We start with an 82-residue minibinder that rests two of its helices against C-type lectin domain containing 5A, from Toxicofera.

Here is the target: MSWCFASKTQTNMNWKLMGTIVPTLTIKLIGSSLFFLYISQIFSEVPKITSPGKTSCLIRWTLYEGKCYHFSTLQNTWDGSQKMCAQFNSHLVIISNKAELAFLISKTQTADYFIGLRNSNGQWKWIDNTKFEPGLFSIQDKTNDCATIGLNSTISRSCSELNRFICEETV

And here is the starting binder: ESLVRAVRRYVRRDPRAARRLLRREIRRRIRRARRRGQNPQLLEELRAMLEDIIDRVVERPEEAENPNTISNLELIERILEA

A model of the two together, with the target as the first chain:
């Protein structure tokens, strides 16, 4: 009998606490929502460009078709190259079409450059995990696991070999 | 003091000496990053980028207010201090 009364009293106390907690949480949720809406509205007032991509690049970087690229003079391993690109909010280049490939090759002069393509368990994949499409280019000498491009060849090389590399700015 | 503010200050207050003063500031920041163990090759790349920015800003002082120049300086400073 007393436990039943204490349970009913405790239920009434919980209801009164619910009446206090619910308005407090509601105010905090509304305040947080208004803050996010306010922040979103401030960022919305920045002109949104929905036309072509970038019109300028980081200094000493190359603009092509709205993308920014860096052709390193440094040499590194494949993994080291990816980490270097990451310092600049970038990644090893992902090549999406033949025009992009031709542009990149025209900039390589006489050197080979690591790109964001490597072999993992018998499959060539870009660093965004998309499969390599063989129609884009042929990789010569597939005995190694990292890809380079250069004026005369696209070839596999040891991922531990020191090579120049091409970064592409992350969108 | 941020690199952006240093660039603005030298270009406004002492334009004839701005190149020399900015190069000295860059050398100081590069030495500090090297003492902290930053990659020497990365630091050389950052130095080259900063030298090119200095040349632009000294030749055309309005470039110090260019948003692209500001973004470049902020990124480079973040990398130097990482």

Every structure and outcome here comes from computation, not experiment. The binder's helix 3 runs from target Leu74 and Met84, past Phe88, to Ile59 and Arg60. Helix 5 lies alongside, covering target Leu58, Gln87 and Phe88. Each round makes substitutions in the best binder so far, which we call the incumbent.

We begin with Asp52Trp. The aspartate, on helix 3, lies against target Ile59 and Arg60 and forms a salt bridge with the arginine. With this substitution, the binder is predicted to hold the target far more loosely. No reliable pose emerges, perhaps because the bulky indole has no room here.

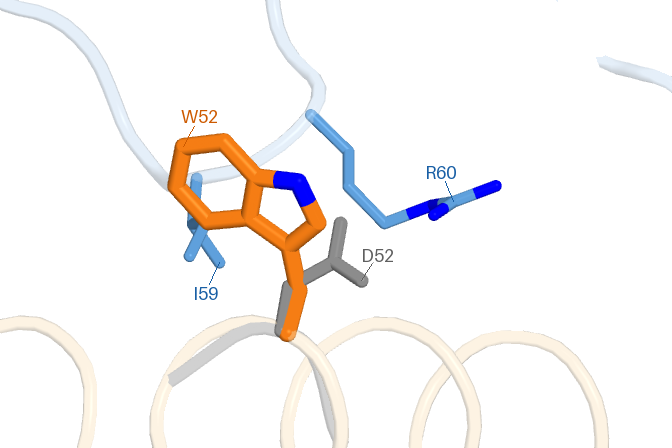
Asp52Trp, overlaid on the earlier pose beside target Ile59 and Arg60, with the old side chain gray, the new one orange and target residues blue. The close-ups each come from a single predicted structure, whose polar contacts are dashed; the text goes by what most predictions agree on, which may be fewer bonds.

Round two pairs Gln41Lys with Asn72Val. Gln41 touches target Leu74, while Asn72, on helix 5, meets target Leu58 and hydrogen-bonds to the backbone of Ile59. The variant loses much of its predicted affinity and cannot be placed with confidence. Valine's side chain cannot make that hydrogen bond, a plausible cause, though the lysine may contribute.

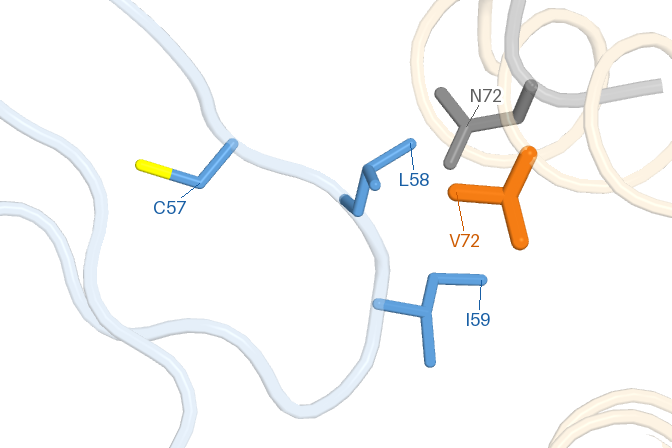
Asn72Val beside target Cys57, Leu58 and Ile59.

Next, Arg56Thr replaces a helix 3 arginine that leans on target Ile59. In silico, this should lower affinity. Threonine makes no lasting contact, probably because it is too short, and fresh packing elsewhere on target Met84 and Leu74 does not compensate.

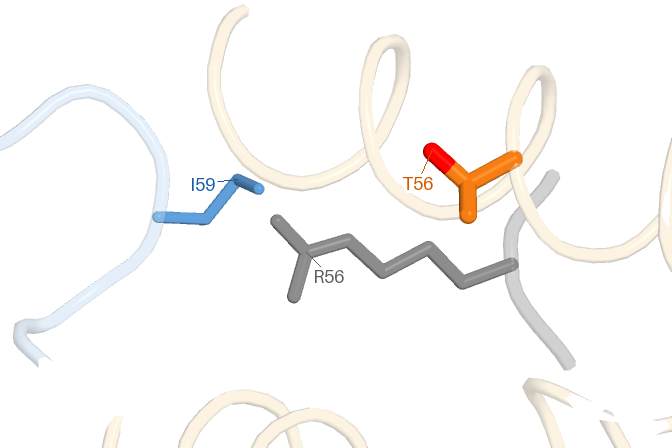
Arg56Thr beside target Ile59.

Round four brings Gln41Val and Leu46Thr, where the old residues touch target Leu74 and Phe88 respectively. The modelled grip is much looser. Val41 reaches both Leu74 and Met84 of the target, but Thr46 only grazes Phe88. A small polar group may be a poor neighbour for that ring, although we cannot separate the two substitutions.

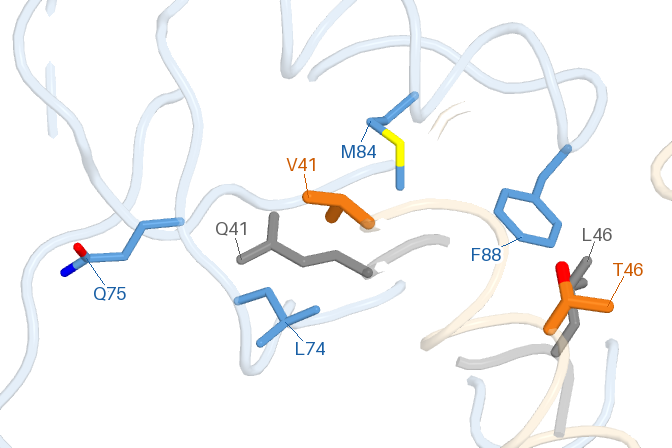
Gln41Val and Leu46Thr with target Leu74, Gln75, Met84 and Phe88.

Now take Glu45Asp, on helix 3, where the glutamate hydrogen-bonds to target His70. This variant suffers a large loss of computed affinity. Aspartate merely brushes target His70, Thr73, Leu74 and Met84, and binder Asn72 loses its hydrogen bond to the target backbone. The charge is the same, so the missing methylene's reach seems to be what matters.

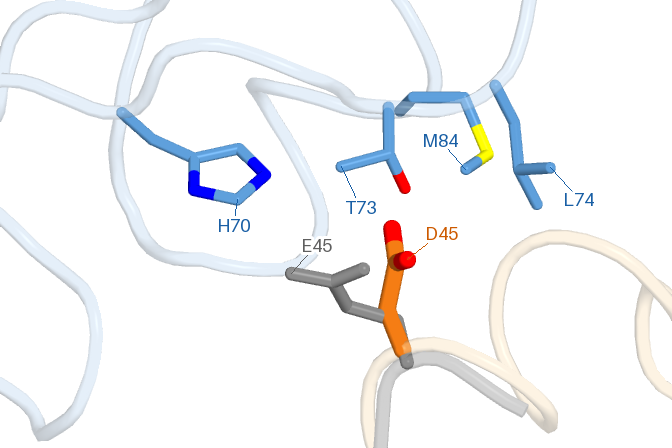
Glu45Asp among target His70, Thr73, Leu74 and Met84.

Round six combines Gln41Leu, next to target Leu74, with Asn68Pro, at a helix 5 residue that hydrogen-bonds to target Ser56. The pair is expected to lower affinity. Leu41 adds target Met84 to its contacts, but Pro68 scarcely reaches the serine. Proline has no hydrogen-bond donor and constrains the backbone, which may outweigh the added packing.

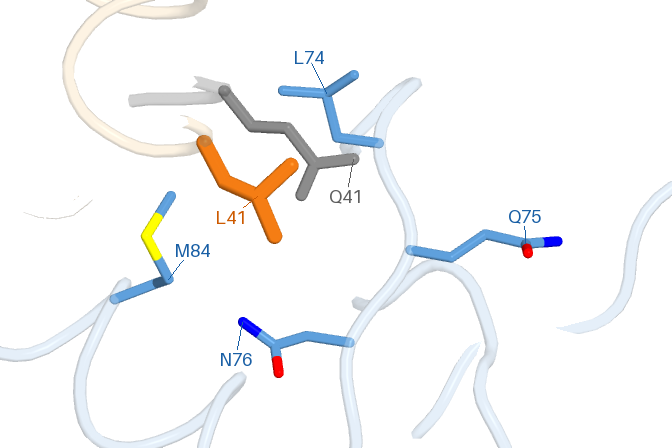
Gln41Leu with target Leu74, Gln75, Asn76 and Met84.

Then come Asp52Asn and Ile53Val. Both old residues sit against target Ile59, and the aspartate also pairs with target Arg60. Binding is predicted to be far looser, and there is no trustworthy pose to inspect. We might suspect the lost charge, but no contacts are available to confirm it.

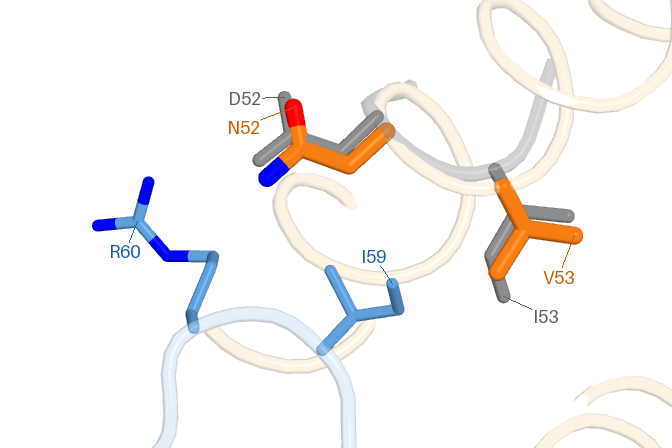
Asp52Asn and Ile53Val beside target Ile59 and Arg60.

Round eight tries Leu42Ala and Leu46Val. Both helix 3 leucines contact target Phe88, and Leu42 also meets target Met84. The variant loses affinity in the model. Ala42 touches target Met84, Gln87 and Phe88, and Val46 still reaches the ring, so the contacts alone don't explain it. Smaller side chains may simply bury less hydrophobic surface.

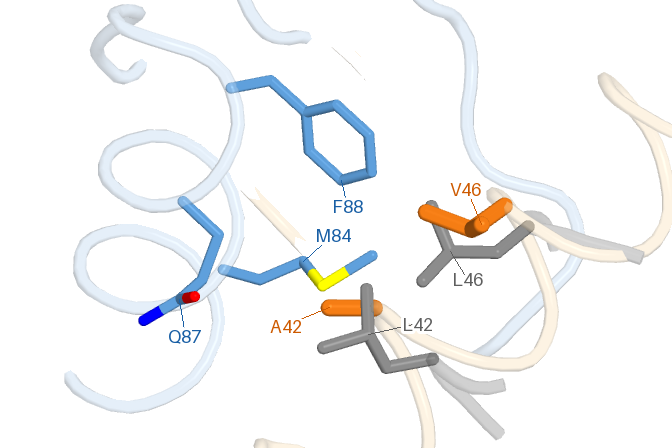
Leu42Ala and Leu46Val with target Met84, Gln87 and Phe88.

Leu42Pro and Leu46Phe replace those same leucines over target Met84 and Phe88. By computation, affinity should fall sharply. No dependable pose is found. Proline probably disturbs helix 3, and phenylalanine could crowd the target's own ring.

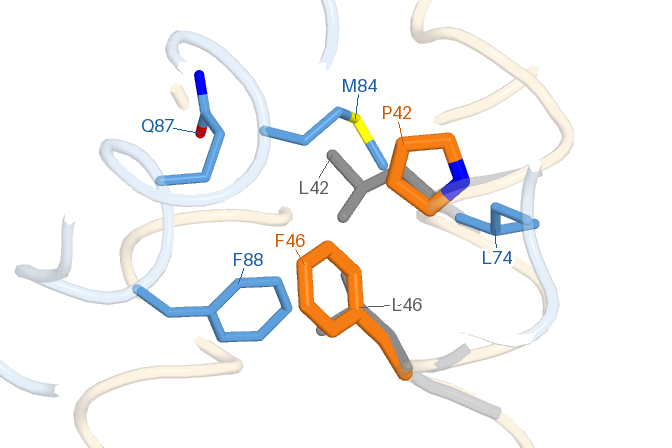
Leu42Pro and Leu46Phe, overlaid on the earlier pose, with target Leu74, Met84, Gln87 and Phe88.

Round ten makes Asp52His and Arg56Ala, changing the partner of target Arg60 and a neighbour of target Ile59. The predicted hold on the target is much weaker. His52 still lies against both residues but forms no salt bridge, and Ala56 is out of contact. A bulkier, mostly neutral ring and less cover for Ile59 may both carry a cost.

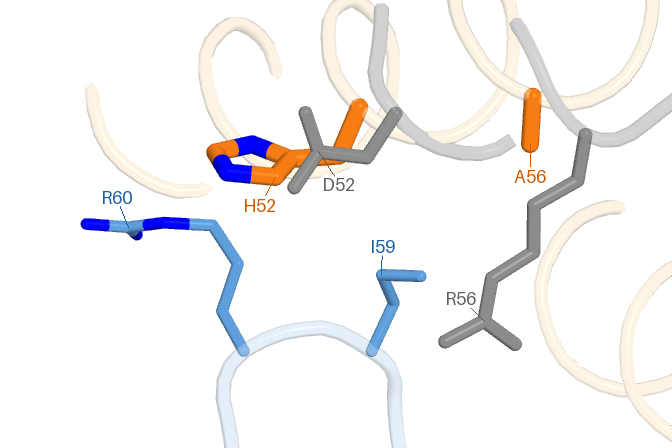
Asp52His and Arg56Ala beside target Ile59 and Arg60.

Now consider Asp52Ala with Ile53Val, again at the salt bridge to target Arg60 and the packing on target Ile59. This variant roughly keeps its predicted affinity, and the starting design remains the incumbent. Both new residues preserve their predecessors' packing, although binder Arg56 lets go of Ile59. So the salt bridge appears dispensable. Round seven differs only in having asparagine at 52, which suggests that alanine's compactness or its preference for helices counts here.

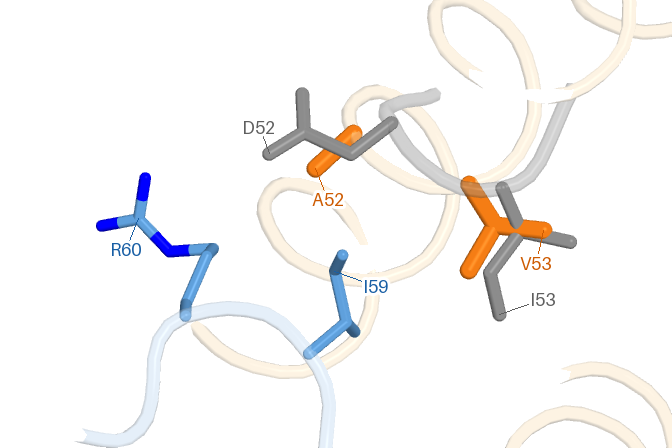
Asp52Ala and Ile53Val beside target Ile59 and Arg60.

Round twelve joins Met49Ile and Ile79Leu. Met49, on helix 3, spans target Leu58, Ile59, Arg60 and Phe88, while Ile79, on helix 5, meets target Gln87 and Phe88. In silico, affinity should drop steeply, and the binder's placement becomes uncertain. Branched isoleucine probably cannot thread where flexible methionine does, though Leu79 may share the blame.

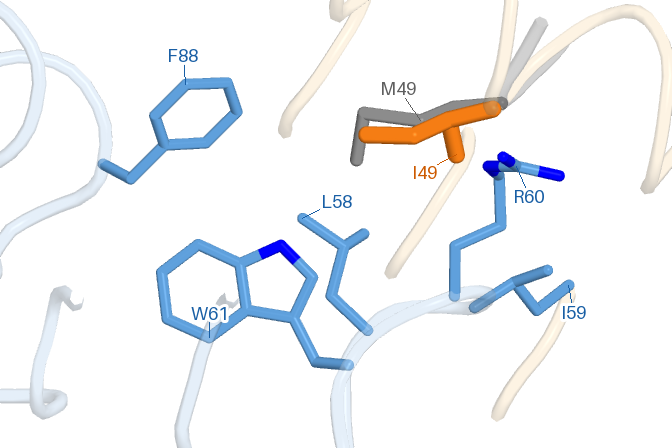
Met49Ile among target Leu58, Ile59, Arg60, Trp61 and Phe88.

Next we have Gln41Leu with Ala82Gln. Gln41 rests on target Leu74, and Ala82, at the binder's tail, has no regular partner. This binder is predicted to bind more tightly, and it becomes the incumbent. Leu41 covers target Leu74 and Met84, binder Glu44 joins it on Leu74, and Gln82 brushes target Gln87. Leucine plausibly suits that greasy patch, with proline the likelier problem in round six, but neither substitution is tested alone.

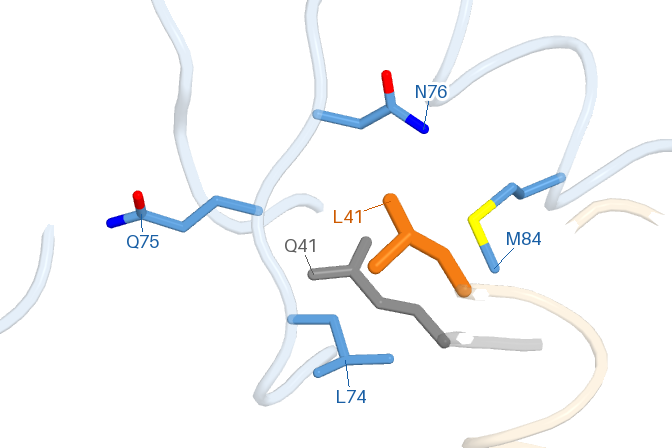
Gln41Leu with target Leu74, Gln75, Asn76 and Met84.

Round fourteen tries Leu46Val and Arg56Leu, at contacts with target Phe88 and Ile59 respectively. The variant's computed affinity stays about level, so neither is kept. Val46 only skims the ring, Leu56 finds no stable contact, and binder Leu41 leaves target Leu74. New hydrogen bonds may offset this, from binder Asn68 to the backbone of target Cys57 and from binder Gln82 to target Gln87.

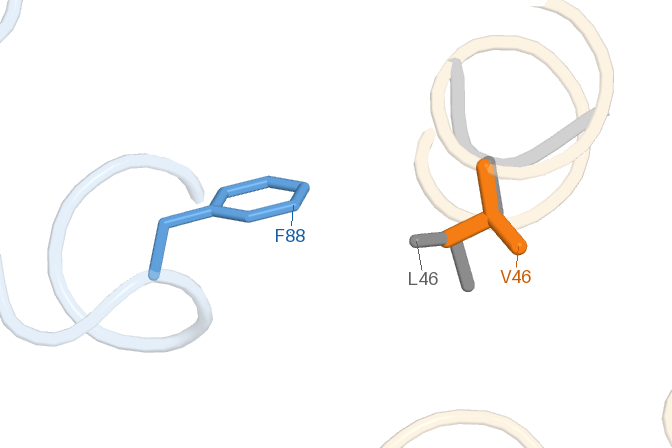
Leu46Val beside target Phe88.

We turn to Ser71Arg, on helix 5, where the serine has no consistent target contact. The model says this should raise affinity, and we carry it forward. Arg71 lies along target Leu58 and forms a salt bridge with target Glu169, while binder Asn68 bonds to the backbone of target Cys57. Arginine seems to fit twice over, with a hydrocarbon stem for the leucine and a positive tip for the acid.

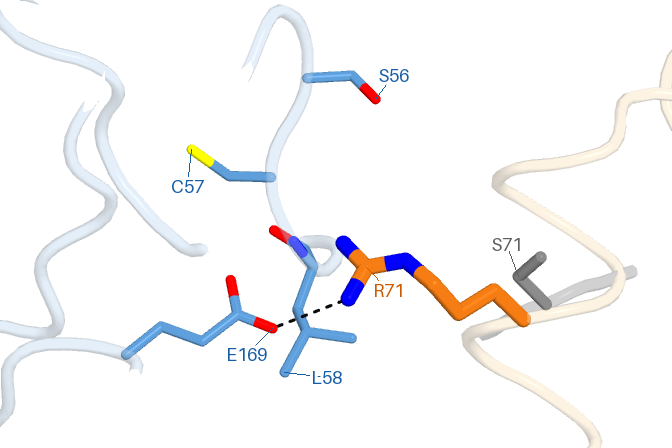
Ser71Arg with target Ser56, Cys57, Leu58 and Glu169.

Round sixteen couples Leu46Val with Asn66Ser. The leucine contacts target Phe88, and the asparagine sits in a loop without a steady target partner. Predicted binding is tighter, and both substitutions enter the incumbent. Val46 hardly meets Phe88 and Ser66 stays off the target, but binder Glu45 now settles against the ring. Valine may make room for it, or serine may ease the loop; the contacts don't decide between them.

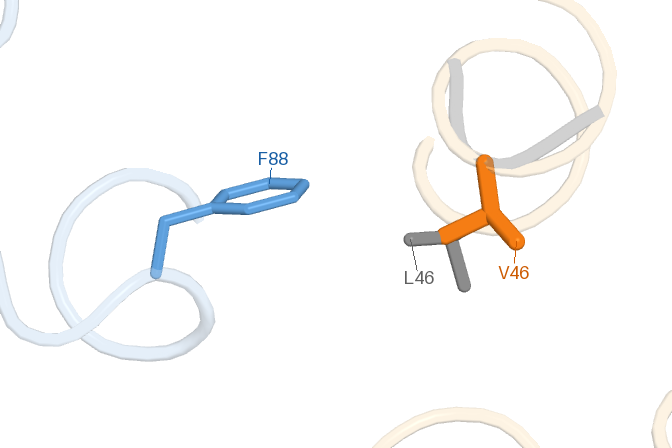
Leu46Val beside target Phe88.

Now take Leu73Gly, at a helix 5 leucine with no persistent target contact. The variant loses a great deal of predicted affinity and is set aside. The pose shifts: Gly73 grazes target Phe43, binder Val7 meets target Phe35 and Tyr38, and binder Leu22 also reaches Phe35. The leucine probably supports the binder's own fold, which flexible glycine would loosen.

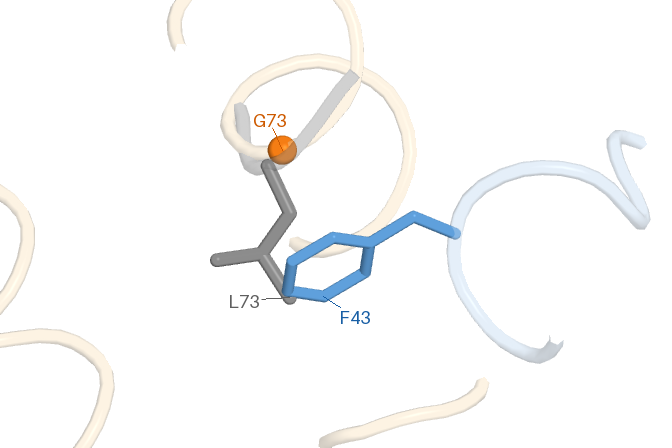
Leu73Gly near target Phe43, with the earlier binder overlaid on the variant's pose.

The best design is therefore the one from round sixteen, carrying Gln41Leu, Leu46Val, Asn66Ser, Ser71Arg and Ala82Gln. It is predicted to bind far better than the start, with a confidently modelled interface.

Here is its sequence: ESLVRAVRRYVRRDPRAARRLLRREIRRRIRRARRRGQNPLLLEEVRAMLEDIIDRVVERPEEAESPNTIRNLELIERILEQ

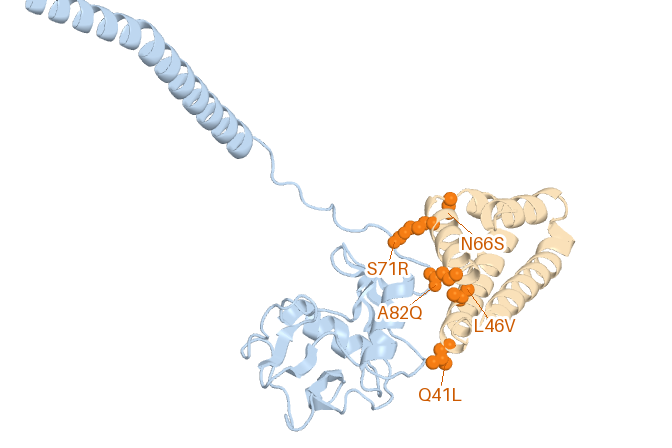
The whole final complex, with the target pale blue, the binder pale orange and side chains that differ from the start as orange spheres.

So what does this target want? The predictions favor hydrophobic cover for its Leu58, Ile59 and Phe88, supplied by the binder's flexible Met49 together with Leu42, Ile53, Leu75 and Ile79. Binder Leu41 extends that cover to target Leu74 and Met84. Around it, they favor polar side chains with enough reach: Glu45 for target His70 and Arg60, Asn68 and Asn72 for the target backbone, and Arg78 and Gln82 for target Gln87. The clearest single gain is Arg71, reaching target Glu169.

Binder position 52 takes aspartate or, alongside Val53, alanine, while variants with tryptophan, histidine or asparagine there fare badly. Valine at 46 depends on its company, and arginine is the safer choice at 56, though its contact is not always needed. The predictions argue against shortening Glu45, against glycine at 73 and, less directly, against proline in the contacting helices.